# Side-chain swaps in a minibinder against a DUF3077 domain-containing protein

The binder covers a helical face of a DUF3077 domain-containing protein from Pseudomonas abietaniphila. Leucines, an isoleucine and a proline give this surface a hydrophobic middle, and charged side chains, most of them acidic, lie around it. All structures and binding effects here come from computation, and experiments might show something different.

Target sequence: MVTLNEEPFLPSAALDAAEKALKNLRSCISPTQALHTSIAVEDTVKGLKLSGVITDEQAKRLYLLFETTLEIMLRDLAGKEDGPRQFP

Starting binder, 73 residues: DALEEFRREVRRKARTYMRSFAIAIREYAEYAEEHPELEEEIGAELADLIERSLEVFERMLRRKVARFLRALQ

Co-folded model of the target and the binder:
Amino acid sequence: MVTLNEEPFLPSAALDAAEKALKNLRSCISPTQALHTSIAVEDTVKGLKLSGVITDEQAKRLYLLFETTLEIMLRDLAGKEDGPRQFP
Amino acid sequence: DALEEFRREVRRKARTYMRSFAIAIREYAEYAEEHPELEEEIGAELADLIERSLEVFERMLRRKVARFLRALQ
Repeated sequence: MVTLNEEPFLPSAALDAAEKALKNLRSCISPTQALHTSIAVEDTVKGLKLSGVITDEQAKRLYLLFETTLEIMLRDLAGKEDGPRQFP
Repeated sequence: DALEEFRREVRRKARTYMRSFAIAIREYAEYAEEHPELEEEIGAELADLIERSLEVFERMLRRKVARFLRALQ
């Protein structure tokens, strides 16, 4: 991945964390897991912002990306007539 | 029109979140029934999950309301 558009210098660690978080969200198989994962993702972005690794604008873009992803996941997983099973 | 689209979009998203919460509540209740010695801990985890998930839902809703209000101008 070459760069994000207007924020080409998102630090490697922040980019790695964001890509991992997005992958974790997209791999969820149930609404419950997606909600849990979303909370962990939110905490990750907050941590990056509070430590000064990313700017407020970068954090805003990440929040929007992850919240949009969550909505898609919840719609797909919960909107089906007999959603996927998750718990053993 | 803009009002109708807003109502439809908000209703759909609210339904998705509420159905997701209902699914989570059911699963946690089933897990607590299977593990009565952990009932208090499981209940606390569920409460925390719902509370924090409501914060995410609120942010999404605030964005939709703000966008709608700007469209009225």

The binder's first helix lies across target P31, T32, L35, L74 and A78. Its second helix covers target L35, H36 and I39 and reaches target E42, D43 and E67 with arginines. Each variant is made from the running best and compared with it, beginning with the starting design. Swaps always refer to the binder.

## Y17Q+R19K

In the first helix, Y17 rests on target L74, while R19 lies against target A78 and hydrogen-bonds to its backbone. Predicted affinity is far lower with this pair, and no reliable pose emerges. Glutamine offers a leucine less nonpolar surface than an aromatic ring does, and lysine has fewer hydrogen-bond donors than arginine, so either swap could be responsible.

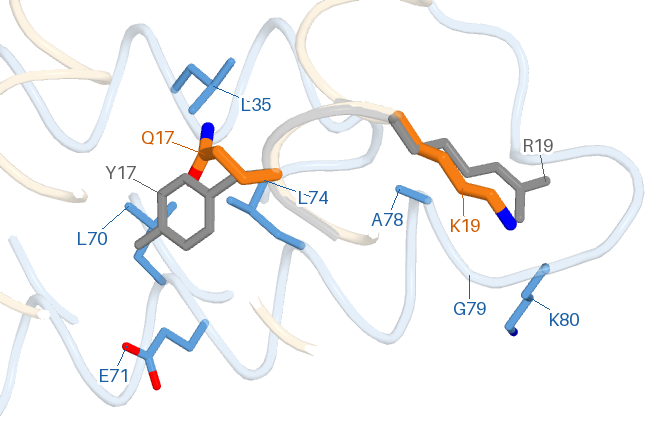
R19K and Y17Q on the earlier pose near target L35, L74 and A78, with old side chains gray, new ones orange and target residues blue. Only one of the repeated predictions is pictured each time, with dashes for its possible hydrogen bonds; the text follows the consensus of the predictions, so the two can differ.

## A24G+M60L

A24 sits against target T32, and M60, in the second helix, has no lasting contact. The variant underperforms badly in silico and cannot be placed with confidence. Glycine removes the methyl group facing the threonine and tends to destabilize helices, a plausible cause, though the leucine may share the blame.

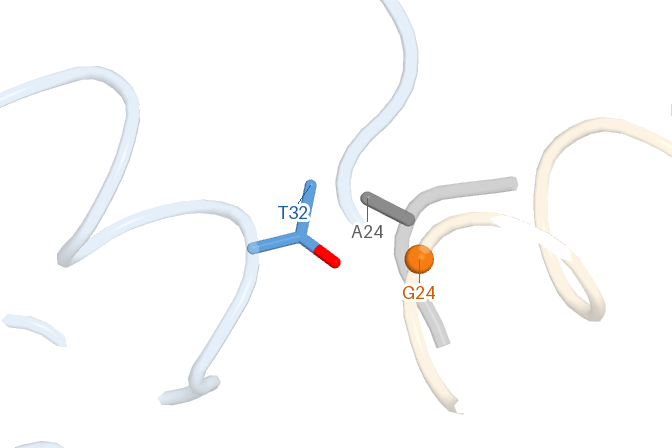
A24G beside target T32.

## K13E+M60H

K13 lies against target E71 and forms a salt bridge with it; M60 makes no steady contact. Predicted affinity is about the same, and the starting design stays. E13 still touches target E71, now with like charges close together, and H60 reaches target E67. Either the salt bridge is worth little or the histidine makes up for it.

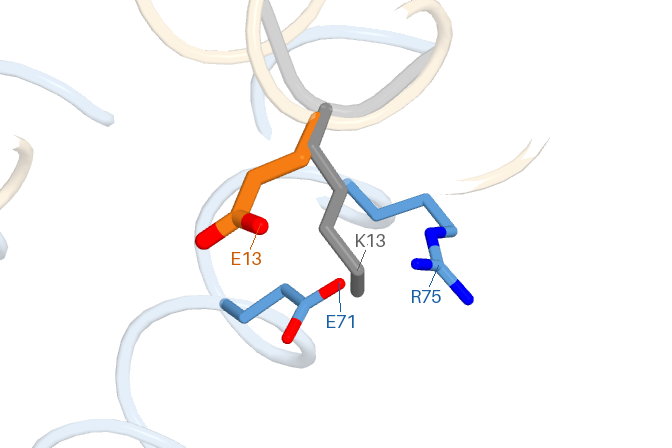
K13E with target E71 and R75.

## L3F+K64R

Neither L3, early in the first helix, nor K64, in the second, holds a contact with the target. The pair is predicted to improve binding and becomes the running best.

The new side chains also stay off the target. Elsewhere, binder Y17 gains contact with target L35, binder R19 forms a salt bridge with target D82, and binder I23 meets target E81. A subtle change in how the helices sit is possible, but no direct contact explains the gain.

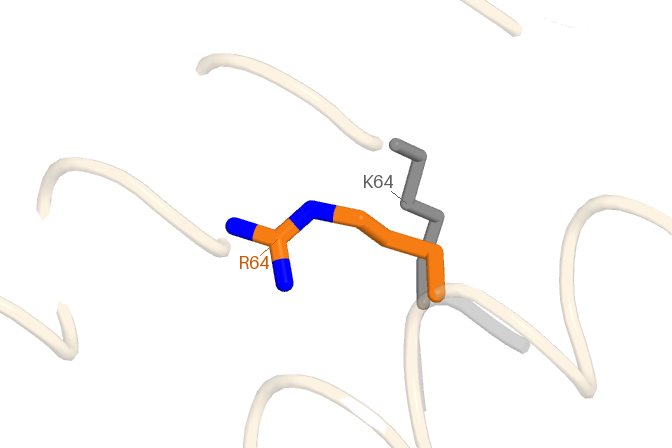
K64R, with the old binder laid onto the new pose and no target residue close enough to draw.

## R12E+E27D

R12 pairs with target E71 but also lies against the like-charged target R75. E27 hydrogen-bonds to target T32, close to the negative charge of target E81. Expected affinity is essentially unchanged, so neither swap is kept.

E12 only grazes target R75, while D27 keeps the hydrogen bond and settles against target T32. Binder Y28 gains contact with target T32 and F87, and binder R19 loses its bridge to target D82. Gains and losses may roughly cancel.

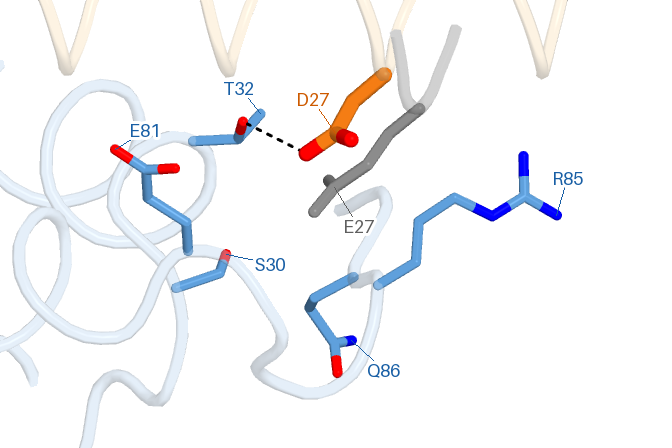
E27D near target S30, T32 and E81.

## V56K+M60S

Both positions are in the second helix, where V56 nestles against target I39 and E42, and M60 now touches target E67. These swaps are expected to reduce affinity sharply, and the complex has no dependable pose. A long, charged lysine may fit poorly in the space of a compact valine, although serine's shorter reach could also matter.

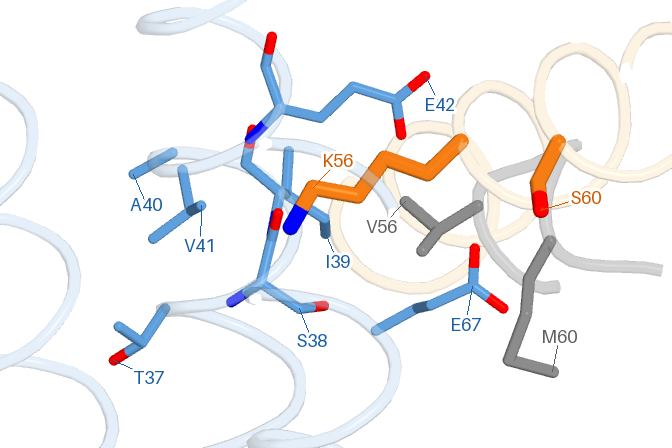
V56K and M60S on the earlier pose, near target I39, E42 and E67.

## R12E+R19Y

R12 bridges to target E71 beside target R75, and R19 bridges to target D82. This variant underperforms the running best in silico.

E12 puts a negative charge near target E71, and Y19 lies on target A78 with no charge to offer target D82. Binder I23 also loses target A78, and binder R67 loses its bridge to target E67. Since R12E was tolerated alongside E27D, losing the arginine at 19 is the likelier cause, though it is not tested alone.

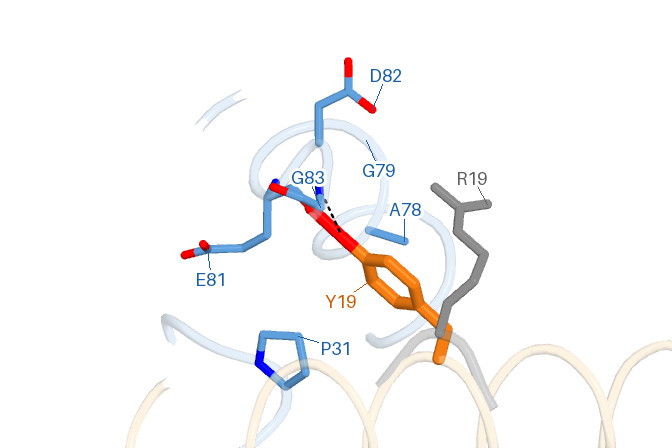
R19Y with target A78, E81 and D82.

## I23F+Y28G

I23 touches target P31, A78 and E81, and Y28 hydrogen-bonds to target H36. Predicted affinity holds about level, and the running best stands.

F23 leans on target S30 and P31, while G28 loses the hydrogen bond and just brushes target F87. The bond to target H36 seems dispensable here, unless the larger ring at 23 compensates for it.

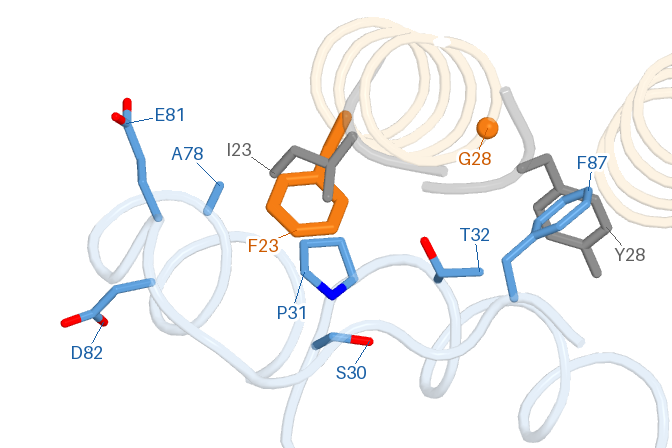
I23F and Y28G near target S30, P31, T32 and F87.

## E27N+M60Q

E27 hydrogen-bonds to target T32 with the like charge of target E81 nearby, and M60 rests on target E67. Predicted affinity is higher, and both swaps join L3F+K64R in the running best.

N27 preserves the hydrogen bond without the negative charge, and Q60 keeps the contact with target E67 using a more polar side chain. Binder R26 gains a salt bridge to target D82 and binder S20 meets target L74, while binder K13 and Y17 lose their bridge to target E71 and contact with target L74, respectively. Neutral amides plausibly suit these acidic surroundings, but the credit cannot be divided between them.

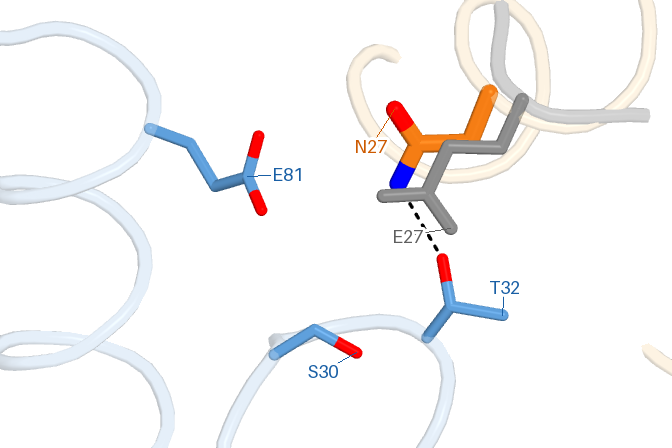
E27N with target S30, T32 and E81.

## V56K+V65I

V56 contacts target I39 and E42, whereas V65, further along the second helix, has no steady partner on the target. The pair is predicted to impair binding severely, and no trustworthy pose is found. V65I is a conservative change, so suspicion falls on the lysine, which this variant shares with V56K+M60S.

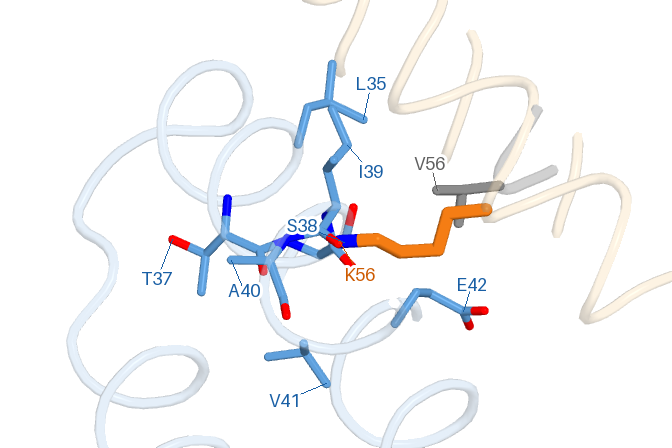
V56K on the earlier pose, near target S38, I39 and E42.

## A24V+V56K

A24 faces target T32, and V56 sits on target I39 and E42. Predicted affinity is much lower.

V24 touches target P31 as well as T32. K56 hydrogen-bonds to target S38, forms a salt bridge with target E42 and reaches target L70, but leaves target I39. Binder Y17 loses target L35, and binder R19 loses its backbone hydrogen bond to target A78. The new polar contacts may not repay the cost of fitting a charge into a partly hydrophobic site, and the bulkier residue at 24 may add strain.

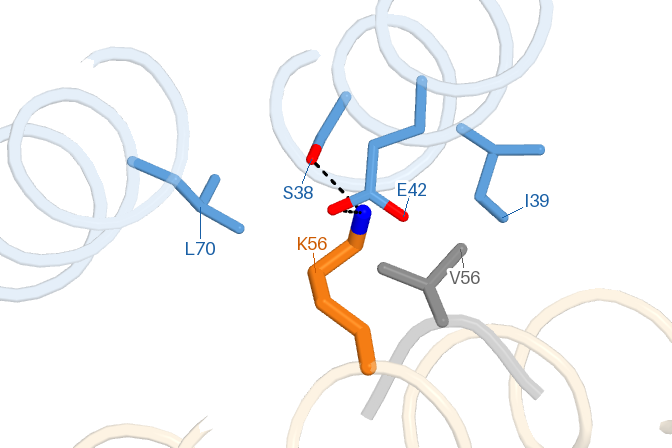
V56K with target S38, I39, E42 and L70.

## N27D+V56K

N27 hydrogen-bonds to target T32, and V56 lies against target I39 and E42. In silico the variant underperforms by a wide margin, with no convincing pose. Aspartate restores a negative charge at 27, but D27 has already appeared in a variant that held level, which again points toward the lysine.

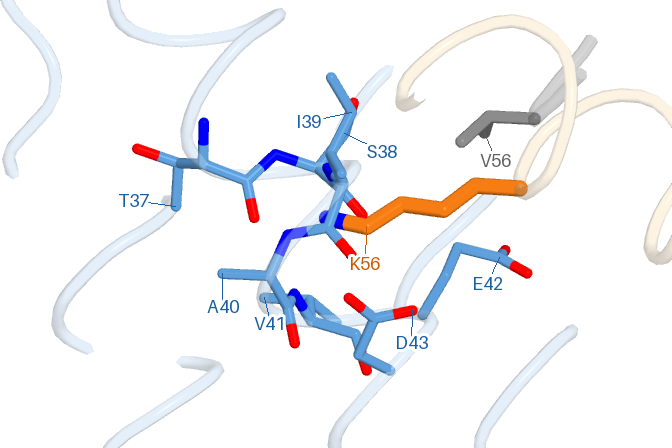
V56K on the earlier pose, near target I39, E42 and D43.

## H35D+V56K

Binder H35 is in a loop with no steady target contact; V56 touches target I39 and E42. This combination is expected to reduce affinity greatly.

D35 stays clear of the target. K56 bonds to target S38 and E42 and touches target I39 and L70, while binder Y17 loses target L35, and binder R12 and R26 lose their bridges to target E71 and D82. With a large predicted loss beside each different partner swap, V56K is the probable common cause. A new salt bridge does not guarantee a better interface.

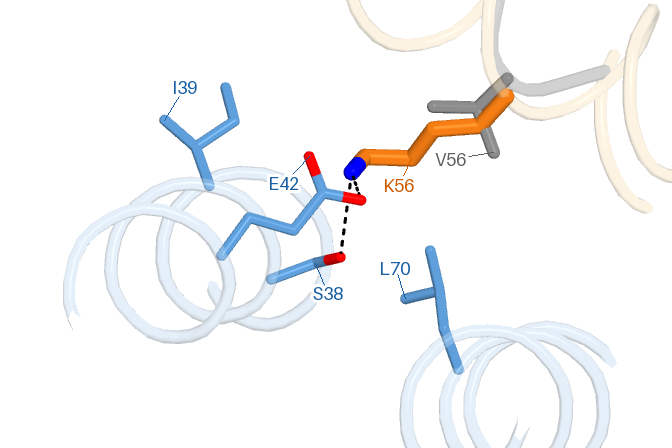
V56K with target S38, I39, E42 and L70, the old binder laid onto the new pose.

## R52E+R67Y

In the second helix, R52 lies along target I39, and binder R67 pairs with target E67. The swaps are predicted to impair binding and are dropped.

E52 still touches target I39, but Y67 trades the salt bridge for contact with target K60. Binder R26 also loses its bridge to target D82. Removing positive charge and adding a carboxylate probably suits this acidic face poorly.

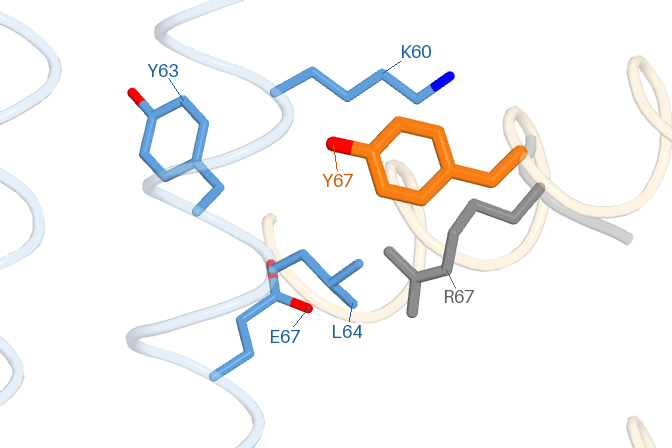
R67Y with target K60, Y63, L64 and E67.

## K13E+R52V

K13 now only skims target E67 and E71, and R52 rests on target I39. Predicted affinity is far lower.

The binder shifts, leaving E13 without a steady contact and V52 on target L35 and H36. Binder Y31, I42 and E45 meet target F87, while binder Y17 and R19 lose target L35 and A78. K13E was tolerated earlier alongside M60H, so the short valine, which no longer covers target I39, is the stronger suspect.

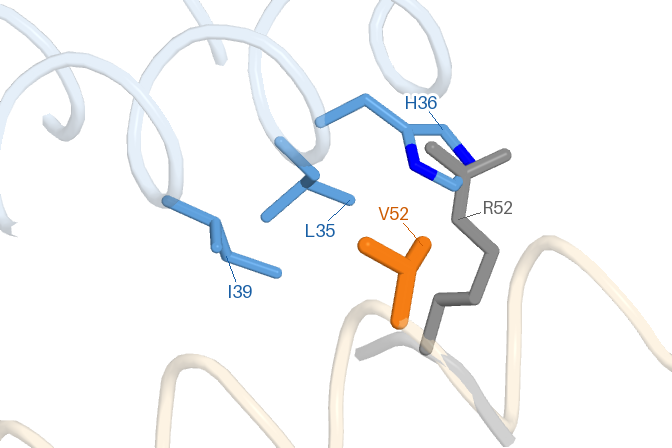
R52V with target L35, H36 and I39, the old binder laid onto the new pose.

## L49A+R52K

L49 covers target L35 and H36, and R52, a helical turn away, covers target I39. The variant underperforms heavily in silico, and its pose is unresolved. Alanine probably leaves a gap over the hydrophobic patch. Lysine keeps the charge at 52, but whether it can stand in for arginine cannot be judged from this pair.

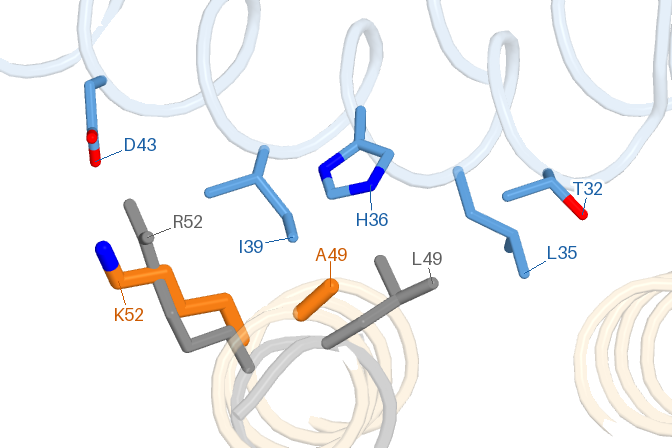
L49A and R52K on the earlier pose, near target L35, H36 and I39.

## R52W+R63L

R52 touches target I39, while binder R63 bridges to target E42 and E67 and lies against target Y63. A steep reduction in affinity is expected.

The binder moves, with W52 spreading over target L35, H36 and I39. L63 keeps the contact with target Y63 but cannot form salt bridges, and binder T16, Y17 and R19 lose their holds on target L74, L35 and the A78 backbone. Extra bulk at 52 and lost charge at 63 could each unseat the binder.

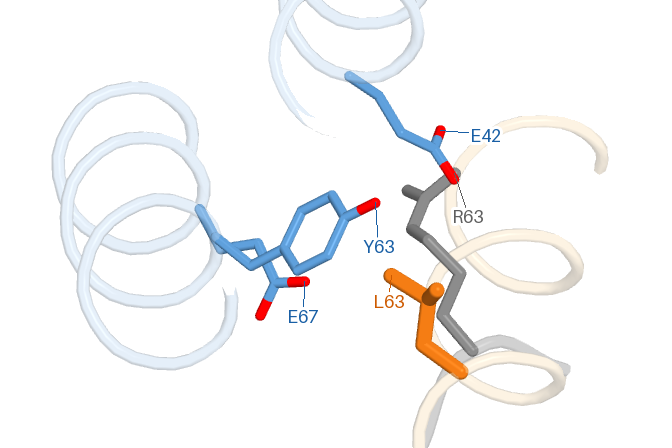
R63L with target E42, Y63 and E67, the old binder laid onto the new pose.

## The overall best and what the target favors

The best design carries L3F+E27N+M60Q+K64R. Its predicted affinity is far higher than that of the starting design, and its interface is modelled with confidence.

Final binder: DAFEEFRREVRRKARTYMRSFAIAIRNYAEYAEEHPELEEEIGAELADLIERSLEVFERQLRRRVARFLRALQ

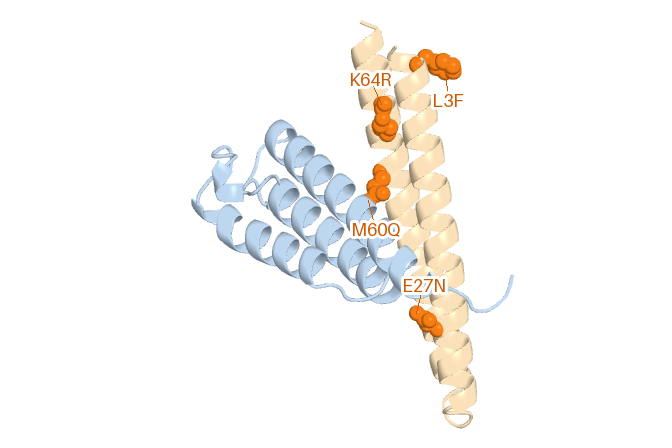
The whole final complex, with the target pale blue, the binder pale orange and side chains that differ from the start as orange spheres.

The predictions favor close nonpolar packing over the middle of this face. Binder Y17, F21 and L49 cover target L35, binder T16 and S20 meet target L74, and binder I23 and A24 sit over target P31 and T32. A compact hydrophobic residue at binder 56, against target I39, is the best-supported preference, although lysine is the only alternative tried.

Around that patch, the predictions favor arginines facing the target's acids: binder R19 and R26 at target D82 and E81, and binder R59, R63 and R67 at target E42 and E67. Binder R52 lies along target I39, and every variant replacing it has lower predicted affinity. Neutral amides suit binder 27, by target T32, and binder 60, by target E67. Binder positions 12, 13, 23 and 28 appear more tolerant, and the benefit of F3 with R64 remains unexplained.

The models argue against lysine at binder 56, trimming side chains at binder 24 or 49, and removing the arginines at binder 19, 52, 63 or 67. Because every swap comes paired with another, each of these single-position preferences is an inference.